Biochemist: A glutamate on a helix of the target, bacterial 7,8-dihydroneopterin aldolase, sits amid the site facing this antibody Fv.

The target sequence: MDKIVIDAIQFHGYHGVSVSERELGQKYEVDIKVGTTNGAFNLKTAGQKDDLKLTLDYAQVVDVVIEIGTQHSYQLFETLANKIAQSILHQFSATEVWVRVKKLSPPIEAEVNFAGVEIYRNKP

The starting Fv: VH: EVQLVESGGGLVKPGGSLRLSCAASGFSLSTRTMHWVRQAPGKGLEWVSSISVIEDSTYYADSVKGRFTISRDNSGNSLFLQMNSLRVEDTAVYYCARNGYVLLDGFYVPYSDNWGQGTLVTVSS VL: QSVLTQTPSASGTPGQRVTISCSGSRSNSGRDIRYWFQQFPGAAPQLLIYRNNLRPSGVPARFSGSKSDTSASLAISGLRSEDEAHYYCAAYDDSFDAWVFGGGTKVTVL

Computed backbone of the complex, before any changes:
């Protein structure tokens, strides 16, 4: 199934439960795939007609992700991911979305590249 | 260039209604949380209402709840404030404003807003 | 109603340092973030300081913000006549996506 893909949207966010996470924040990275079945856009038809009106403007998806991620402070990255997913489905009349949220400096003693969550949401 | 232009202000009697509009250009207003903020003559700023990027949830100050309704039309890139049962204390310049962010060293951080120039609402007998 | 209390006025001569205070309890959280807006007569407000102490591009370094617990301050060093304006402290309640404004401080340059 055709998807718009946006990889590695980066912003500084203040999500988590620890004082460090909520006051100092850290770099976040978000990956997005947006499904094109039905609704406001169709990638197959847009590609056949070379028509901007038939596709999703990925710059607008980036704006939504950054607005949510920078203007809010959630305890769980599951909550952040869900808010992003539900907002994309609503604002763009999308039918499905895949969201991966990564904390790049999780407050744990182990050396990890990130801690994160990956979710899938759809509209029936 | 980002612009916000308010319109629809004017003189109205108490108990009357007005609908304010805010035309946005340079961005899609559906991708941002949008606000109405008002300022009575010679007074400070008062937040009135918002429509959130999160599922278009709407919020209102207690002083206007039940009387004012915020909405937006994404196809027309416009924000609205329907004001009913107007009172003298609603007399103010009404601004529309958006939340903002800036790219700093490869990171988007919240910082600025953009405000329109305002539209005057006068509620007077 | 605003829950942020600002000093109502401040004044200084060119070159002086002027400090504006803003106090108020926002919630049970110790993480209230403060913003400052500058408003010239007849104009819309403009963001001056965000997240307690950060400056948007184009705001001179002589404007500085600071915050401790429930109190925030805006300092203007090297005061200039063009700094005569109203200054509003603000907080953002992300549960309602709502701004909360202080009552404002009129800065007069003598």
């Amino acid at each position: 199934m055709d998807k718009i893909v946006i990889d590695a949207i980066q912003f500084h966010g203040y999500h988590g439960v620890s004082v460090s996470e909520r006051e100092l924040g850290q770099k976040y990275e978000v990956d997005i795939k947006v499904g094109t079945t039905n609704g406001a856009f169709n990638l197959k038809t847009a590609g056949q007609k070379d028509d901007l009106k038939l596709t999703l403007d990925y710059a607008q998806v980036v704006d939504v992700v950054i607005e949510i991620g920078t203007q809010h402070s959630y305890q769980l990255f599951e909550t952040l991911a869900n808010k992003i997913a539900q907002s994309i489905l609503h604002q763009f009349s999308a039918t499905e979305v895949w969201v991966r949220v990564k904390k790049l400096s999780p407050p744990i003693e182990a050396e990890v590249n990130f801690a994160g969550v990956e979710i899938y949401r759809n509209k029936p | 260039e980002v612009q916000l232009v308010e319109s629809g202000g004017g003189l109205v009697k108490p108990g009357g209604s007005l609908r304010l509009s805010c035309a946005a250009s340079g961005f899609s207003l559906s991708t941002r949380t949008m606000h109405w903020v008002r300022q009575a003559p010679g007074k400070g700023l008062e937040w009135v209402s918002s429509i959130s990027v999160i599922e278009d949830s709407t919020y209102y100050a207690d002083s206007v709840k039940g009387r004012f309704t915020i909405s937006r039309d994404n196809s027309g890139n416009s924000l609205f404030l329907q004001m009913n049962s107007l009172r003298v204390e609603d007399t103010a310049v009404y601004y529309c404003a958006r939340n903002g962010y800036v790219l700093l060293d490869g990171f988007y951080v919240p910082y600025s807003d953009n405000w329109g120039q305002g539209t005057l609402v006068t509620v007077s007998s | 109603q605003s829950v942020l209390t600002q000093t109502p006025s401040a004044s200084g001569t060119p070159g002086q340092r002027v400090t504006i205070s803003c106090s108020g309890s926002r919630s049970n959280s110790g993480r209230d973030i403060r913003y400052w807006f500058q408003q010239f007569p007849g104009a819309a407000p403009q963001l001056l300081i965000y997240r307690n102490n950060l400056r948007p591009s184009g705001v001179p370094a002589r404007f500085s913000g600071s915050k401790s617990d429930t109190s925030a301050s805006l300092a203007i060093s090297g005061l200039r006549s063009e700094d005569e304006a109203h200054y509003y402290c603000a907080a953002y309640d992300d549960s309602f996506d709502a701004w909360v404004f202080g009552g404002g401080t009129k800065v007069t340059v003598l």

How are its variants assessed?

Structural biologist: Every structure, and every verdict on whether binding rises, falls or holds, is computed rather than measured. Numbering runs sequentially along each chain.

Biochemist: What does heavy-chain I54S do? This CDR-H2 isoleucine rests against the target's Ile68 and His72.

Structural biologist: The variant is far less likely to bind, by the model, and has no reliable pose. Serine probably leaves a hydrophobic patch uncovered.

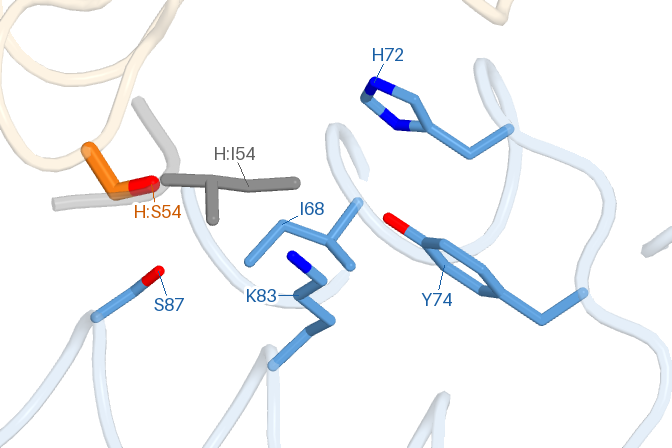
Heavy-chain I54S near target Ile68 and His72, with the old side chain gray, the new one orange and target residues blue. Each close-up shows one of several predicted models, with close polar atoms joined by dashes; the discussion ignores those that don't recur across predictions.

Biochemist: And heavy-chain T31M, where CDR-H1 meets target Gln60, Asp63 and Val64?

Structural biologist: Predicted binding is essentially unchanged. Methionine gives up Asp63 and reaches target Gln91 and Phe92. Target Gln71 gains a contact with light-chain Tyr92 but loses a hydrogen bond from heavy-chain Gly100, so the exchanges may cancel.

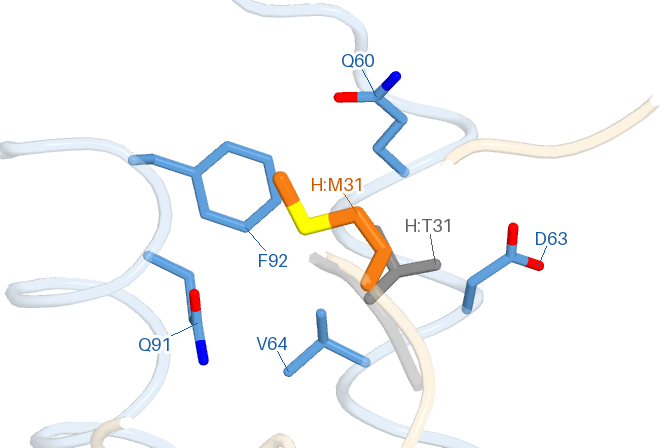
Heavy-chain T31M with target Gln60, Asp63, Val64, Gln91 and Phe92.

Biochemist: In CDR-H3, heavy-chain Tyr101 hydrogen-bonds to target Asp63 and touches Ile66. What about Y101E?

Structural biologist: The calculation strongly disfavors it and yields no trustworthy pose. A carboxylate near target Asp63 and Glu67 is probably repelled.

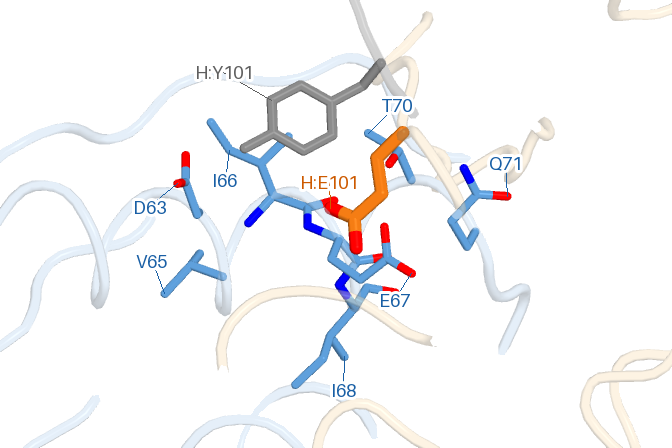
Heavy-chain Y101E, laid onto the earlier pose, with target Asp63, Ile66 and Glu67.

Biochemist: Heavy-chain V109A shortens a CDR-H3 residue lying against target His12.

Structural biologist: The model sees little difference. Alanine just grazes His12 and Thr70, suggesting that valine's extra methyl groups contribute little.

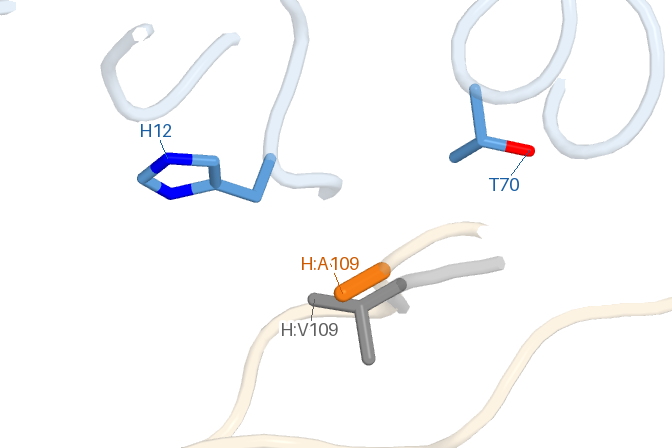
Heavy-chain V109A with target His12 and Thr70.

Biochemist: Heavy-chain Thr33, in CDR-H1, hydrogen-bonds to target Glu67 through both backbone and side chain. How does T33L fare?

Structural biologist: It is predicted to diminish binding sharply, with no dependable pose. Leucine lacks the hydroxyl and may crowd the glutamate with nonpolar bulk.

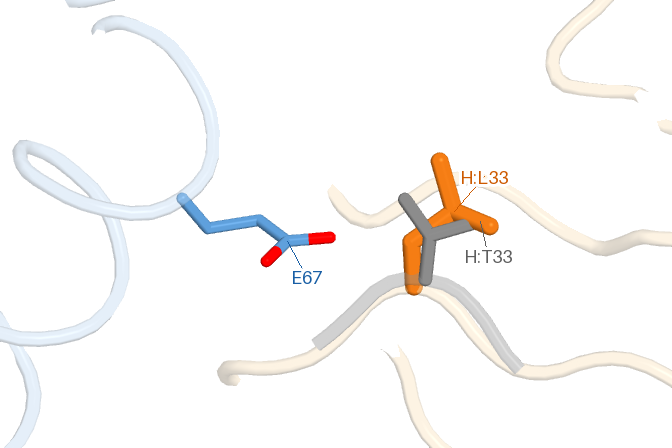
Heavy-chain T33L, laid onto the earlier pose, beside target Glu67.

Biochemist: What about heavy-chain F107L? The CDR-H3 ring contacts Phe11 and Lys27 on the target's strands.

Structural biologist: The calculation favors this variant, which becomes the incumbent. Leucine keeps both contacts and adds target Gln10 and His12, while heavy-chain Val109 leaves His12. The smaller side chain may settle more easily against the strands.

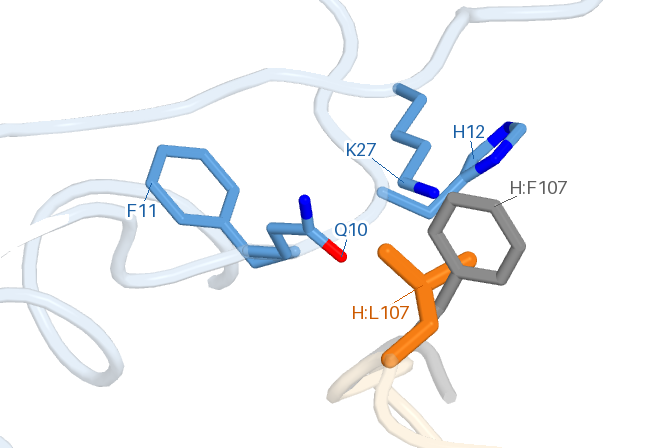
Heavy-chain F107L with target Gln10, Phe11, His12 and Lys27.

Biochemist: Now heavy-chain Y101M. In the incumbent, the tyrosine hydrogen-bonds to the backbone of target Asp63 and leans on Ile66 and Glu67.

Structural biologist: This replacement is predicted to boost binding and is carried forward. Methionine only brushes target Ile66 and Gln71, and heavy-chain Leu107 loses most of its strand contacts, but heavy-chain Arg32 forms a salt bridge with target Glu67. A flexible, uncharged residue may make room for that pairing.

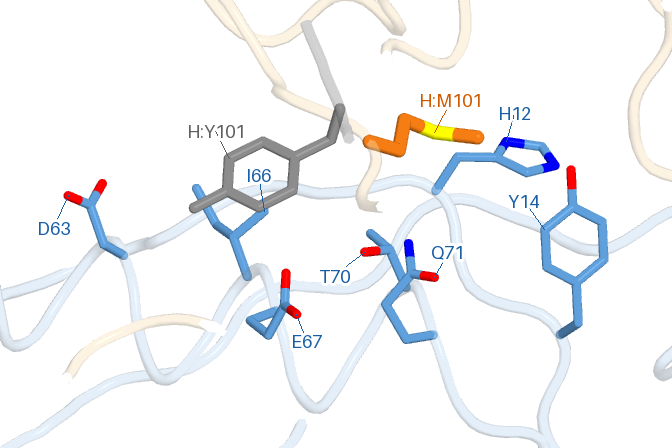
Heavy-chain Y101M with target Asp63, Ile66, Glu67 and Gln71.

Biochemist: And heavy-chain Y111D, at a CDR-H3 position with no lasting target contact?

Structural biologist: It is about as likely to bind as the incumbent, by the model. Aspartate also stays clear, which probably explains the tolerance. Heavy-chain Tyr108 picks up target Ile66 and light-chain Arg31 meets target Ser73, without evident benefit.

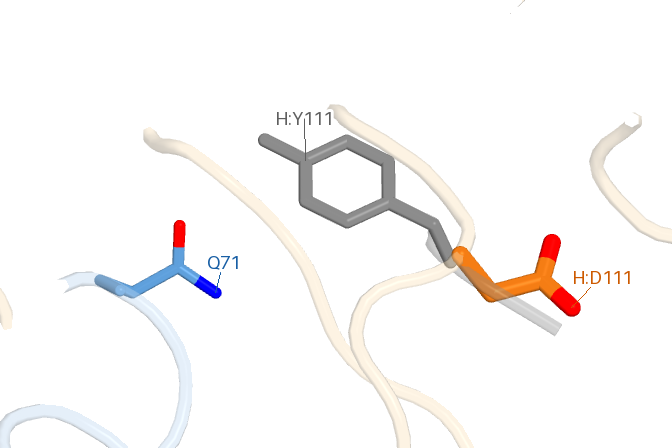
Heavy-chain Y111D with target Gln71.

Biochemist: Heavy-chain Glu55, in CDR-H2, lies against target Gln86. What happens with E55S?

Structural biologist: Predicted binding drops steeply. Serine skims target Gln86, Ser87, His90 and Gln91. Heavy-chain Thr33 gains a hydrogen bond to target Glu67 and heavy-chain Tyr108 meets Ile66, but the Arg32 salt bridge disappears. Losing the negative charge may be the underlying cost.

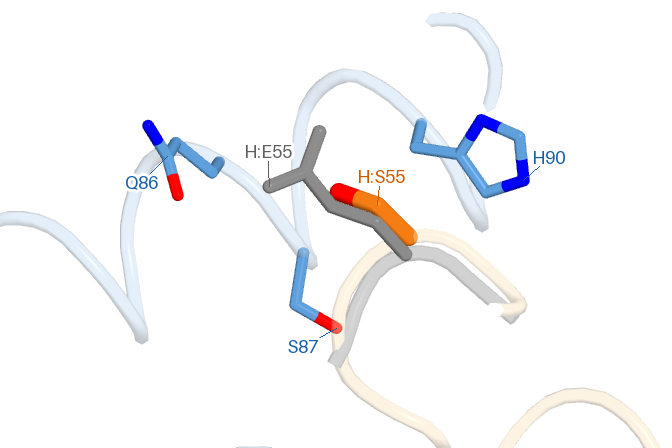
Heavy-chain E55S with target Gln86, Ser87 and His90.

Biochemist: And heavy-chain E55D, replacing that same glutamate beside Gln86?

Structural biologist: This one is more likely to bind, by the model, and takes over as the incumbent. Aspartate scarcely touches target His90, but its neighbors shift. Heavy-chain Ile54 trades target His72 for Gln86, Ser30 reaches target Gln91, Leu107 regains target Lys27, and Val53 leaves target Val64. Keeping the charge on a shorter side chain perhaps lets the loop seat better.

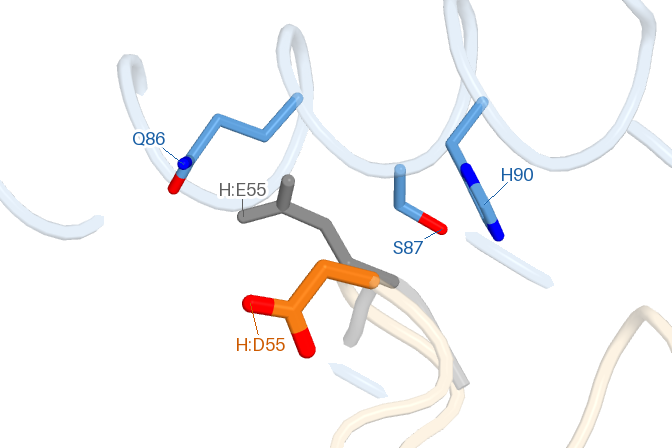
Heavy-chain E55D with target Gln86, Ser87 and His90.

Biochemist: So heavy-chain Ser30, in CDR-H1, now touches target Gln91. What does S30D do?

Structural biologist: It is disfavored by the calculation. Aspartate keeps that contact, and heavy-chain Ile54 even adds a backbone hydrogen bond with target Ser87, so the contacts don't explain the decline.

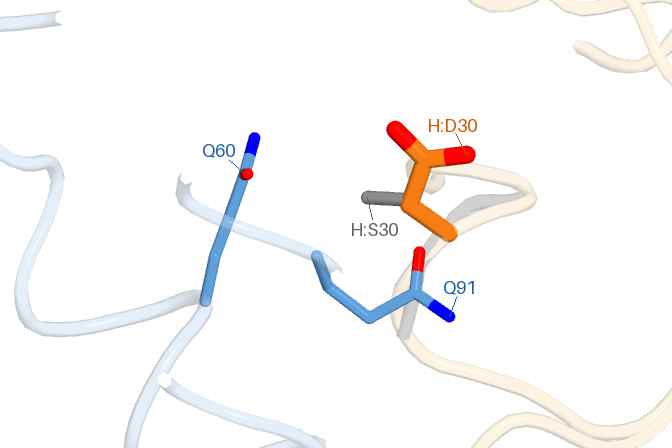
Heavy-chain S30D with target Gln60 and Gln91.

Biochemist: Heavy-chain N99Q lengthens a CDR-H3 amide that hydrogen-bonds to target Gln71.

Structural biologist: Binding is predicted to hold steady. Glutamine preserves the bond and the packing, so either amide apparently serves.

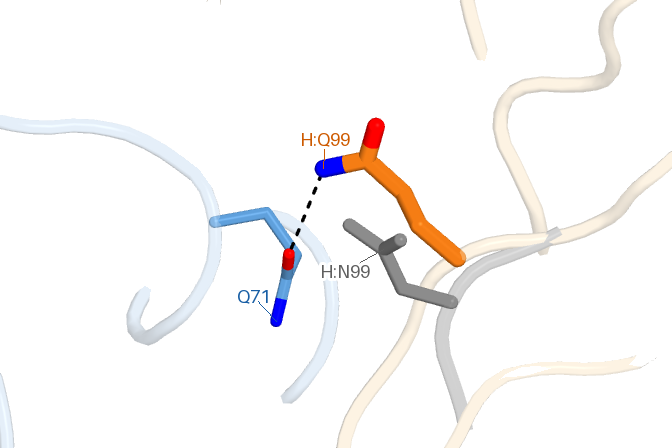
Heavy-chain N99Q with target Gln71.

Biochemist: Heavy-chain Asp56, in CDR-H2, hydrogen-bonds to target His90 and Gln91. What about D56T?

Structural biologist: The variant is much less likely to bind, by the model. Threonine loses both bonds and hardly reaches Gln91, while heavy-chain Ser28 and Ser30 lose their contacts. New contacts from heavy-chain Val53, Ile54 and Asp55 don't compensate, which suggests that the carboxylate anchors this edge.

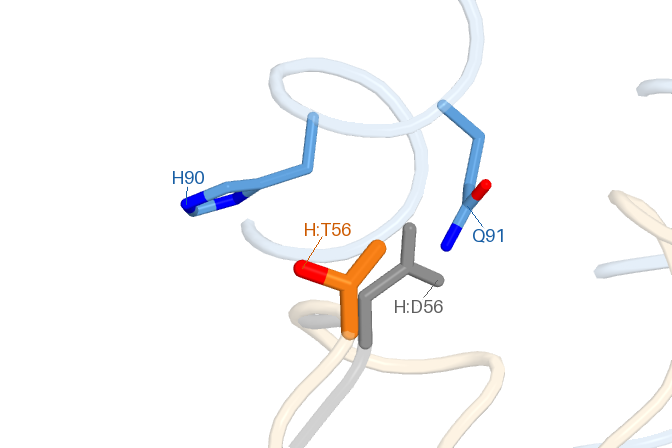
Heavy-chain D56T with target His90 and Gln91.

Biochemist: And heavy-chain L107N? The incumbent's leucine contacts target Gln10, Phe11 and Lys27.

Structural biologist: The calculation is largely indifferent, although asparagine keeps no stable contact. Leucine's earlier advantage may therefore owe more to removing the ring than to its own packing.

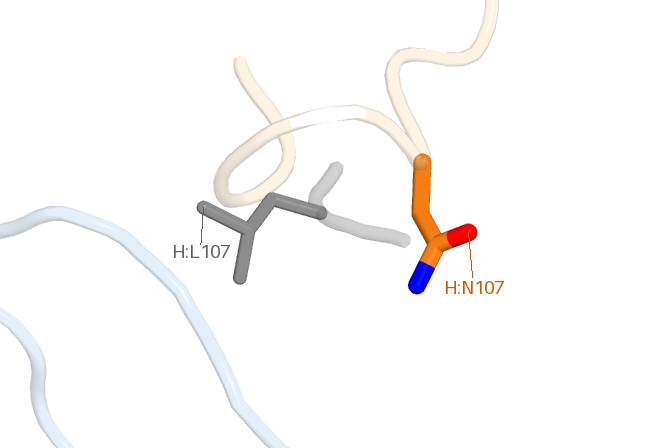
Heavy-chain L107N, with the old binder laid onto the new pose and no target residue close enough to draw.

Biochemist: Heavy-chain Y108F removes the hydroxyl from a CDR-H3 tyrosine resting on target Ile66.

Structural biologist: That is predicted to diminish binding. Phenylalanine leaves Ile66 and makes only glancing contact with target His12. The hydroxyl may help position the ring, though it shows no hydrogen bond to the target.

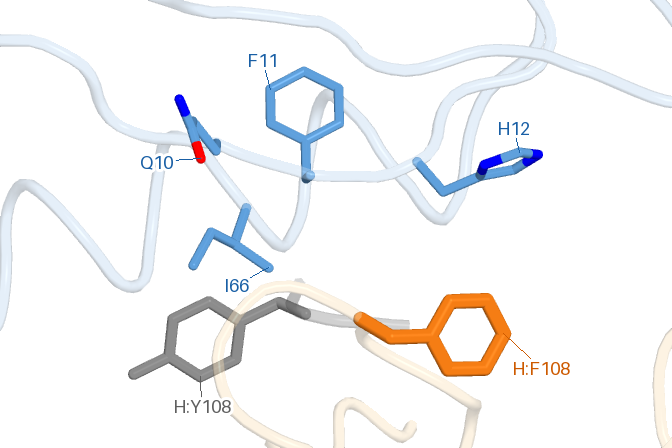
Heavy-chain Y108F with target Gln10, Phe11, His12 and Ile66.

Biochemist: What about light-chain L54S, where CDR-L2 faintly touches target Tyr14?

Structural biologist: The prediction stays about level. Serine drops a contact that was probably too marginal to matter.

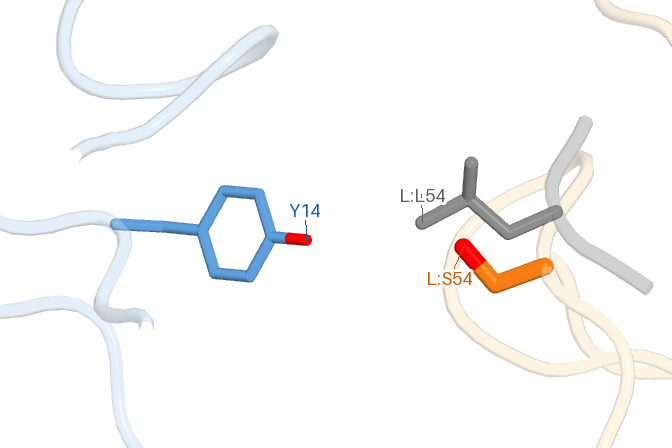
Light-chain L54S with target Tyr14.

Biochemist: Which design comes out best overall?

Structural biologist: The one carrying heavy-chain F107L, Y101M and E55D. By the model, it is far more likely to bind than the starting Fv, and its interface is confidently predicted.

Its sequence: VH: EVQLVESGGGLVKPGGSLRLSCAASGFSLSTRTMHWVRQAPGKGLEWVSSISVIDDSTYYADSVKGRFTISRDNSGNSLFLQMNSLRVEDTAVYYCARNGMVLLDGLYVPYSDNWGQGTLVTVSS VL: QSVLTQTPSASGTPGQRVTISCSGSRSNSGRDIRYWFQQFPGAAPQLLIYRNNLRPSGVPARFSGSKSDTSASLAISGLRSEDEAHYYCAAYDDSFDAWVFGGGTKVTVL

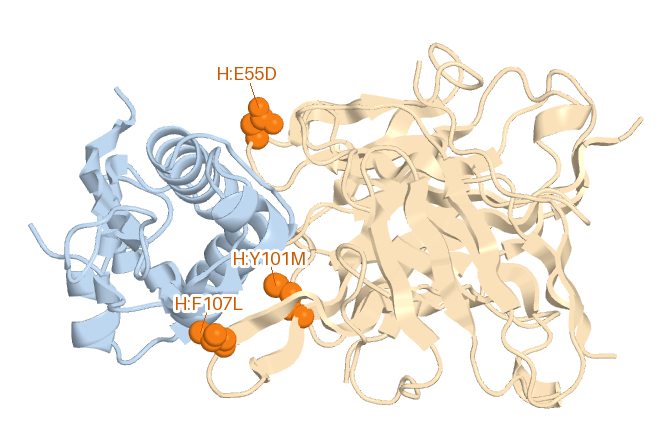
The final complex, with the target pale blue, the binder pale orange and side chains that differ from the start as orange spheres.

Biochemist: What does this target want from a binder?

Structural biologist: The predictions favor a heavy chain fitted closely to the target's helices. That means small, polar Thr33 beside target Glu67, hydrophobic Ile54 against Ile68, an acid at position 55, preferably aspartate, and Asp56 bonding to His90 and Gln91. In CDR-H3 they favor an amide at 99 facing target Gln71, methionine at 101 and tyrosine at 108 against Ile66, and leucine or asparagine at 107. Light-chain Asp94 and Asp97 hydrogen-bond to target Ser73 and His72, though no variant tests them.

Heavy-chain positions 31, 109 and 111 and light-chain 54 tolerate the replacements tried. On the heavy chain, the predictions argue against acids at 30 or 101, leucine at 33, serine at 54, losing the carboxylate at 55 or 56, and removing the hydroxyl of Tyr108.